# Shaping a nanobody against a DUF2158 domain-containing protein

An arginine on a β-strand, with a tyrosine and an aspartate nearby, marks the site on this DUF2158 domain-containing protein from Adhaeribacter rhizoryzae.

Target sequence: MLPCYYLPSSTALNFLLTNFYFKNMPKNFKTGDSVILKSGNKMMTVDYLTKTGLYNCRWYEGMALKEATFNPEDLLLKNRKHG

Starting nanobody: QVQLVESGGGLVQAGGSLRLSCAASGRTVSDYDMGWFRQAPGKERESVAAIERYSGNTHYADSVKGRFTISRDNSKNTVYLQMNSLKPEDTAVYYCAAIRSGRDMDVANAPYWGQGTQVTVSS

Predicted complex (target, then binder):
Amino acid sequence: MLPCYYLPSSTALNFLLTNFYFKNMPKNFKTGDSVILKSGNKMMTVDYLTKTGLYNCRWYEGMALKEATFNPEDLLLKNRKHG
Amino acid sequence: QVQLVESGGGLVQAGGSLRLSCAASGRTVSDYDMGWFRQAPGKERESVAAIERYSGNTHYADSVKGRFTISRDNSKNTVYLQMNSLKPEDTAVYYCAAIRSGRDMDVANAPYWGQGTQVTVSS
């Protein structure tokens, strides 16, 4: 049942309305960072940056390992651990 | 390629304890989320415990919470499963697994498996 993928997409309207002055402010997440969606409370771990600029993130629901890709603009850093 | 070898299984009375070991070679255990799985005769393999590679956070099946503890010793390149208060329903072959990133999959699709160690709990 669990949603396996979340692929946020920019809409053409968002692209047209923003002038993207802030699009170049990097969201510099690193592998191992604990992150959360701005729209939710699920704690996830950043795994890697995809070639399309989305971050692959992982989390557990019970014993089920879930993963999906997310737009960095939808994520908040919650914790950064070494190593 | 990582190679995983489990040990520590055996016959034990209900209420007893065992510690399973999973020795890794070829790669370090800290490169993976590591898990323990089990398969009883006639049943599907199920996940038991996992430890996350970056955070060290642990996860347990409800049936073993409070009784089983997964741990990792990077200096020995080994993952452990401490099993306490064993019950006959814990009887199974226990497998160690190194879990790769990539897909939203249940733990049955972890990429690297050991050969398994038998645990038998008698009443």

Every structure and binding verdict here comes from computation rather than experiment. Residues are numbered sequentially along each chain, without an antibody scheme.

Initially, binder Asp33 forms a salt bridge with that arginine, Arg58, and a hydrogen bond with target Tyr60. Binder Ala50, Glu52 and His59 gather around the same tyrosine, while binder Arg53 pairs with target Asp47. Each step mutates the best design so far, called the reference.

## Step 1

Would E52V, H59Y and R103L make the binder better? Probably not; it looks far worse. In CDR2, Glu52 and His59 both rest against target Tyr60, while Arg103 in CDR3 has no steady partner. The variant finds no reliable pose, possibly because packing around the tyrosine is disturbed, though no single mutation can be blamed.

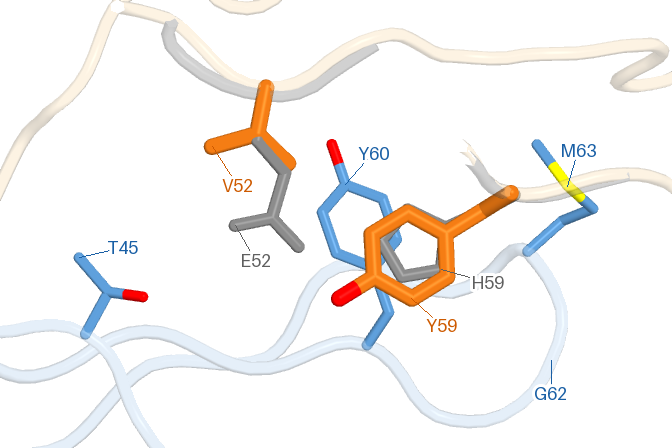
H59Y and E52V are overlaid on the earlier pose near target Tyr60 and Met63, with old side chains gray, new ones orange and target residues blue. The close-ups each come from a single predicted structure, whose polar contacts are dashed; the text counts only contacts that most of the models share.

## Step 2

Should Y54R with D104S be considered a gain-of-binding variant? No, it is predicted to lose binding. Binder Tyr54 in CDR2 lies against target Thr31, Gly32 and Thr45, whereas binder Asp104 makes no lasting contact. A long, charged side chain may suit that neutral patch poorly, but the variant's placement is too uncertain to tell.

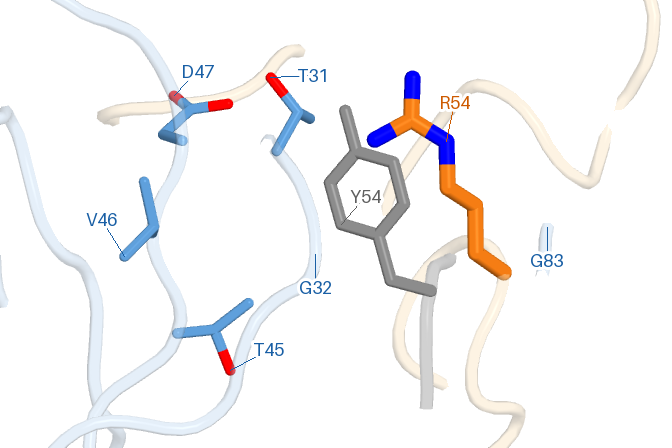
Y54R is overlaid on the earlier pose near target Thr31, Gly32 and Thr45.

## Step 3

Does E52D show enhanced affinity over the reference? Yes, predicted affinity is enhanced. Binder Asp52 keeps the contact with target Tyr60 and adds a salt bridge to Arg58, so the shorter side chain appears to position the same charge better. Binder Tyr54 also reaches target Asp47 and Arg58, and binder Arg103 meets that aspartate. E52D is carried forward.

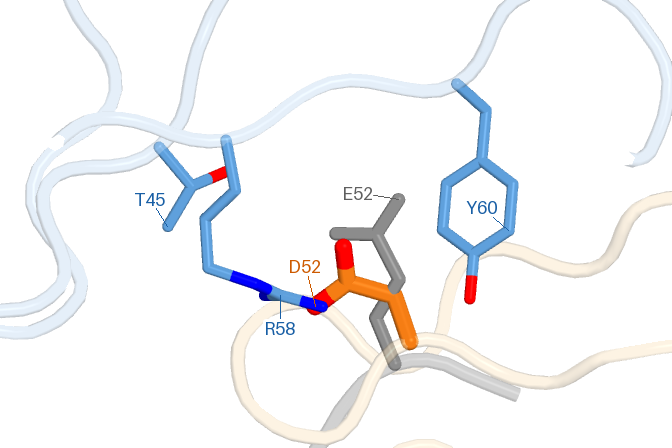
E52D is shown with target Thr45, Arg58 and Tyr60.

## Step 4

Would A50V, D52S and I99M improve the binder? Probably not; it looks much worse, with no dependable pose. In the reference, binder Ala50 touches target Tyr60 and binder Ile99 grazes target Leu65. Serine cannot replace binder Asp52's salt bridge to target Arg58, a plausible cause that this combination does not isolate.

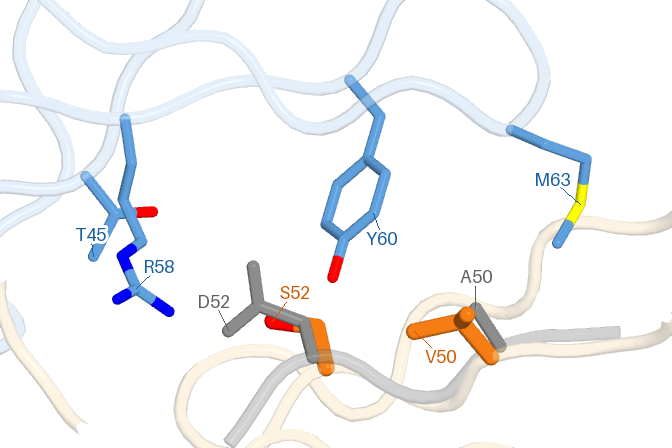
A50V and D52S are shown with target Arg58, Tyr60 and Met63.

## Step 5

Do S55Q, H59T and R103N amount to a gain of binding? No, a large loss is predicted. Binder Ser55 only brushes target Lys81, but binder His59 leans on target Tyr60, and binder Arg103 contacts target Tyr48 and pairs with Asp47. Removing a ring and a charge together may explain why the variant has no settled position.

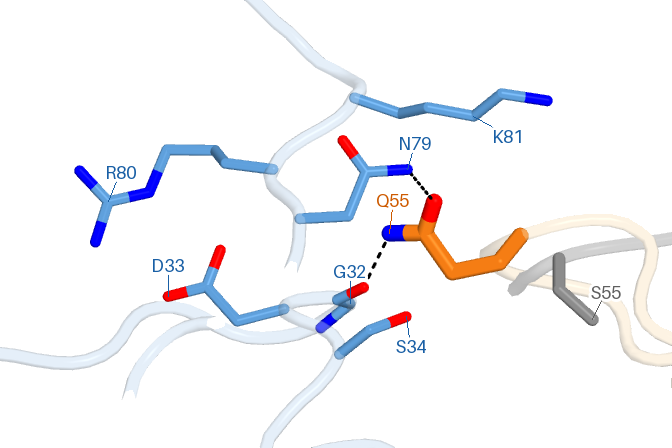
S55Q is shown with target Gly32, Arg80 and Lys81.

## Step 6

Do A50T, Y54I and N57S enhance affinity over the reference? Yes, modelled affinity rises, and all three CDR2 mutations are kept. Binder Ile54 retains packing against target Thr31, Thr45, Asp47 and Arg58, without the tyrosine's hydrogen bonds or Gly32 contact. Binder position 50 trades target Tyr60 for a light touch on Met63, and binder Ser57 now grazes that tyrosine.

Elsewhere, the hydrogen bond to target Tyr60 passes from binder Asp33 to Asp52, and the salt bridge to target Asp47 passes from binder Arg103 to Arg53. This step alone cannot apportion the credit.

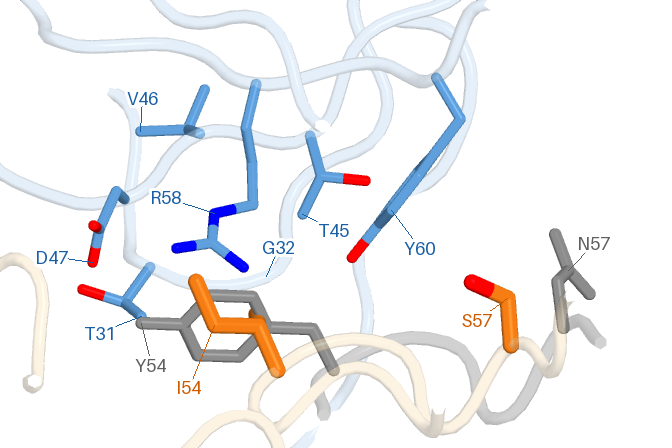
Y54I and N57S are shown with target Thr45, Asp47, Arg58 and Tyr60.

## Step 7

Would I54K make the binder better? Probably not; it looks far worse and cannot be placed reliably. Although target Asp47 is close, so is the positive Arg58. Lysine probably sacrifices isoleucine's compact nonpolar packing while introducing an unwelcome charge, consistent with step 2.

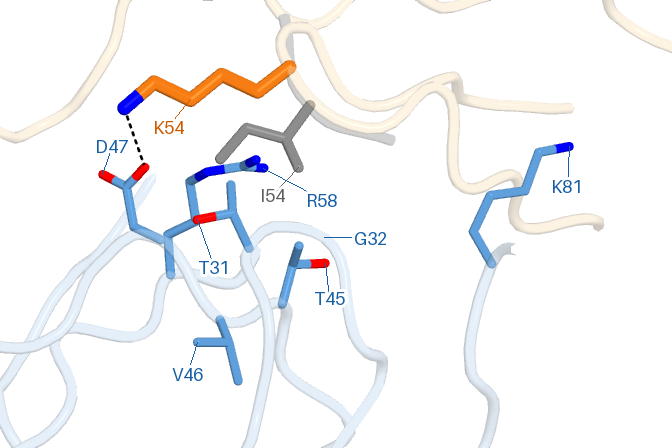
I54K is shown with target Thr45, Asp47 and Arg58.

## Step 8

Is D52E a gain-of-binding mutation? No, predicted binding falls sharply. An extra methylene may displace the carboxylate that engages target Arg58 and Tyr60. The starting design has a pose with glutamate here and this variant has no convincing one, suggesting that neighbouring mutations affect the cost.

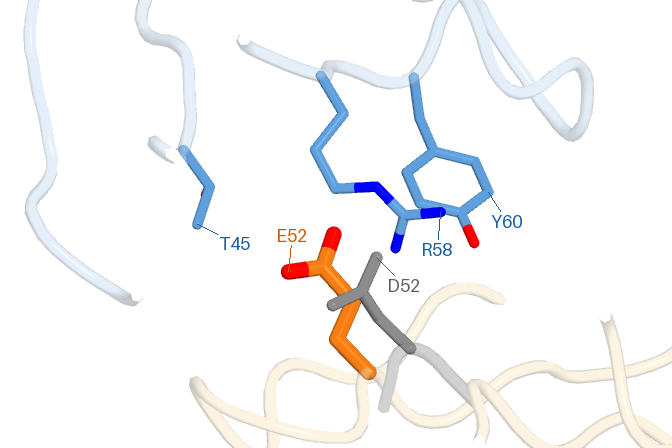
D52E is shown with target Thr45, Arg58 and Tyr60.

## Step 9

Does I54Y show enhanced affinity over the reference? No, computed affinity is greatly diminished. Tyrosine regains contact with target Gly32 and a hydrogen bond to Asp47, but binder Arg53 loses its salt bridge to that aspartate. The two binder residues may compete for it, so extra contacts at one position need not help overall.

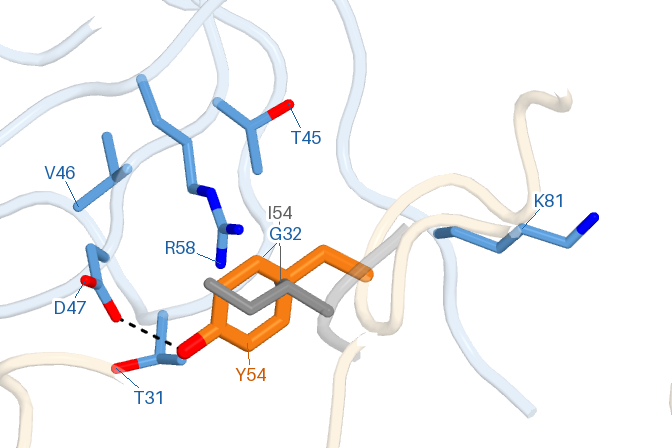
I54Y is shown with target Gly32, Thr45, Asp47 and Arg58.

## Step 10

Would D52V with G102D improve the binder? Probably not; it looks much worse and lacks a trustworthy pose. Valine offers neither binder Asp52's salt bridge to target Arg58 nor its hydrogen bond to Tyr60. Binder Gly102 skims target Asp47 and Tyr48, so an acid there could also add repulsion.

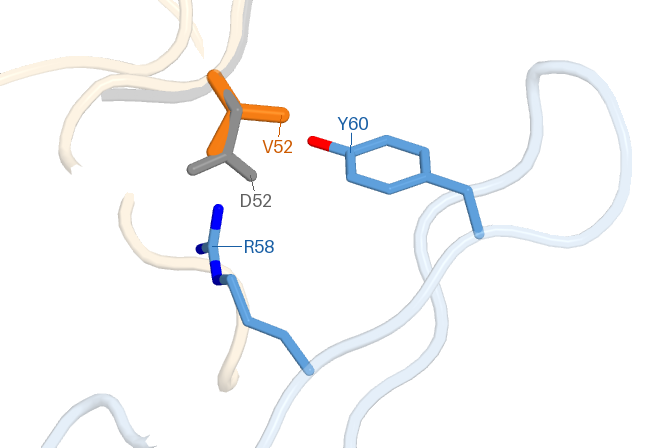
D52V is overlaid on the earlier pose beside target Arg58 and Tyr60.

## Step 11

Should D33N with S55P count as a gain of binding? No, a large loss is expected, and no clear pose emerges. Asparagine removes the charge that CDR1 Asp33 presents to target Arg58. Proline could separately distort CDR2 where binder Ser55 brushes target Thr45 and Lys81.

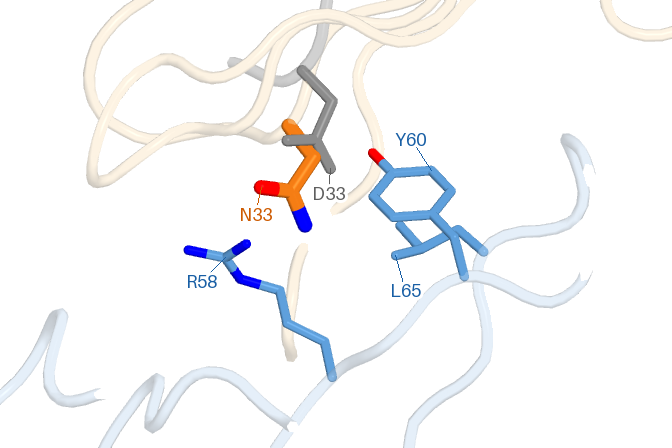
D33N is shown with target Arg58, Tyr60 and Leu65.

## Step 12

Does R53Y enhance affinity over the reference? No, predicted affinity is diminished. Binder Arg53 pairs with target Asp47 while sitting near the like-charged Arg58. Tyrosine instead hydrogen-bonds to the aspartate and lies against the arginine, while binder Arg100 now touches target Leu65 and brings its own charge near Arg58. The salt bridge seems worth more than the new packing.

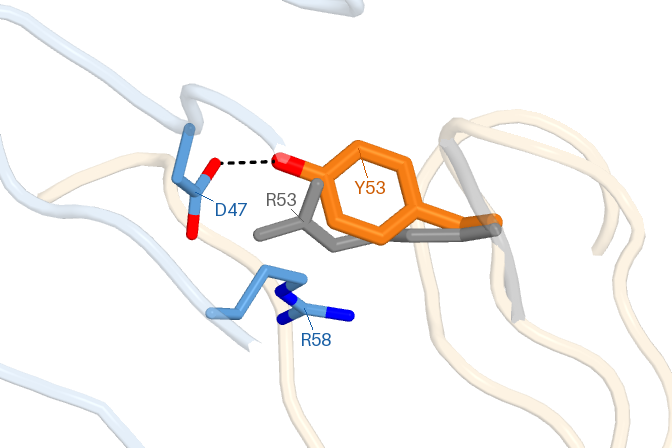
R53Y is shown with target Asp47 and Arg58.

## Step 13

Would S55T with D106N make the binder better? Probably, yes, and this variant becomes the reference. Where serine only brushes target Thr45 and Lys81, binder Thr55 settles against that threonine, plausibly through its added methyl group. Binder position 106 has no steady contact before or after, though an indirect contribution remains possible.

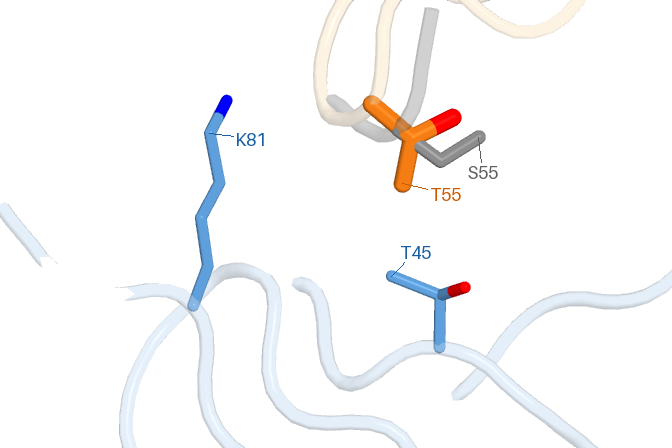
S55T is shown with target Thr45 and Lys81.

## Step 14

Is H59W with R103M a gain-of-binding variant? No, modelled binding drops steeply, leaving no reliable pose. In the reference, binder His59 rests on target Tyr60 and binder Arg103 on target Tyr48. Tryptophan may fit histidine's space poorly, although position 59 is never changed alone.

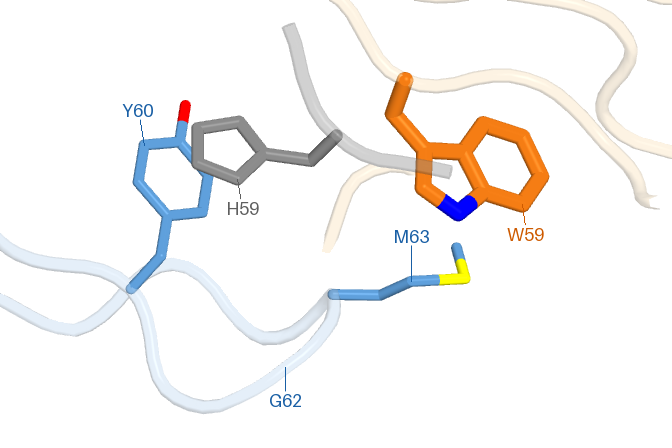
H59W is shown with target Tyr60, Gly62 and Met63.

## Step 15

Do D33S, T50D and D52S enhance affinity? No, predicted affinity is far lower, and the pose is uncertain. The serines remove the binder's acidic partners for target Arg58. A new acid at binder position 50, where threonine merely grazes target Met63, apparently cannot substitute for them.

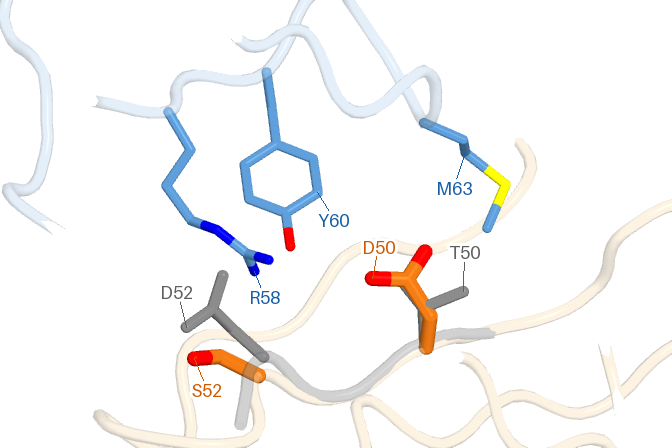
D52S and T50D are overlaid on the earlier pose near target Arg58, Tyr60 and Met63.

## Step 16

Would D33W improve the binder? Probably not; it looks far worse, without a credible pose. This mutation isolates binder Asp33, replacing its salt bridge to target Arg58 with a bulky neutral side chain. Lost charge and crowding could both contribute.

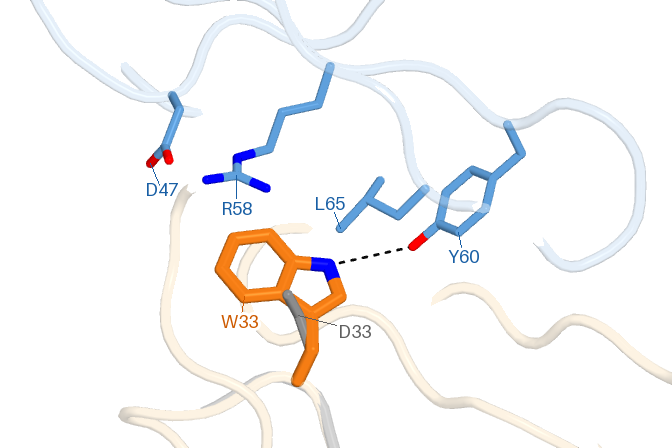
D33W is shown with target Asp47, Arg58, Tyr60 and Leu65.

## Step 17

Should R103L be considered a gain-of-binding mutation? No, its predicted effect is neutral, so the reference stays. Leucine gives up binder Arg103's contact with target Tyr48 at little apparent cost. That hints that the accompanying mutations drive the losses in steps 1 and 14.

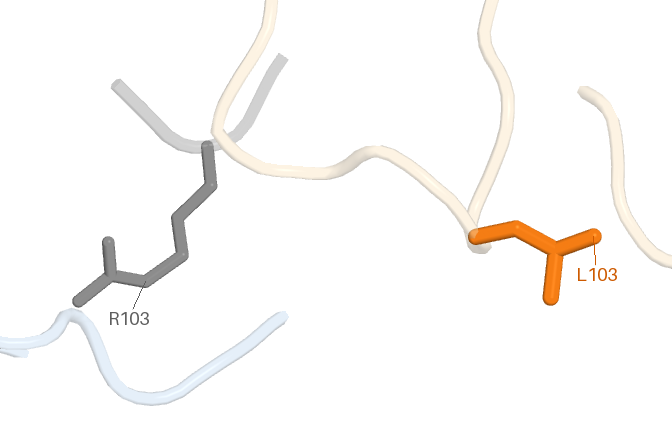
R103L is shown with the old binder overlaid on the new pose and no target residue close enough to draw.

## Step 18

Do R53D, S57H and R103F enhance affinity over the reference? No, computed affinity falls greatly, and no firm pose remains. Binder Ser57 only grazes target Tyr60, and binder Arg103's contact with target Tyr48 seems dispensable. The likeliest cause, though unproven, is the charge reversal at binder position 53, facing target Asp47.

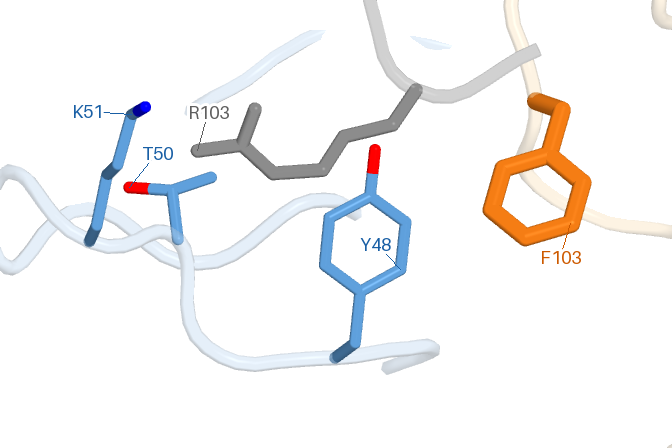
R103F is overlaid on the earlier pose near target Tyr48, Thr50 and Lys51.

## What the target favors

The best design comes from step 13 and carries A50T, E52D, Y54I, S55T, N57S and D106N. It is predicted to be far better than the start, with moderate confidence in its interface.

Final sequence: QVQLVESGGGLVQAGGSLRLSCAASGRTVSDYDMGWFRQAPGKERESVATIDRITGSTHYADSVKGRFTISRDNSKNTVYLQMNSLKPEDTAVYYCAAIRSGRDMNVANAPYWGQGTQVTVSS

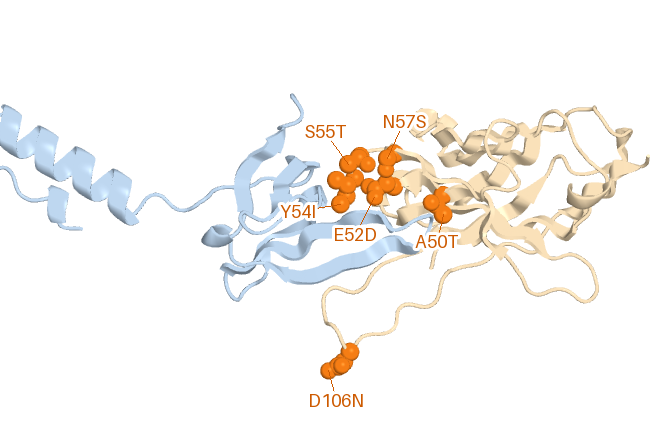
The final complex shows the target in pale blue, the binder in pale orange and side chains changed from the start as orange spheres.

The predictions favor aspartates at binder positions 33 and 52 to meet target Arg58, with the latter also hydrogen-bonding to target Tyr60. They favor binder Arg53 opposite target Asp47, with compact, nonpolar Ile54 beside it. Binder Thr55 against target Thr45 and binder His59 against target Tyr60 also look useful, though their support comes only from combined mutations. Framework Ser47 touches target Met63 but is untested, while binder position 103 tolerates leucine.

On the binder, the predictions argue against removing either key acid, lengthening Asp52 to glutamate, giving up the positive charge at 53, or placing tyrosine or a basic residue at 54.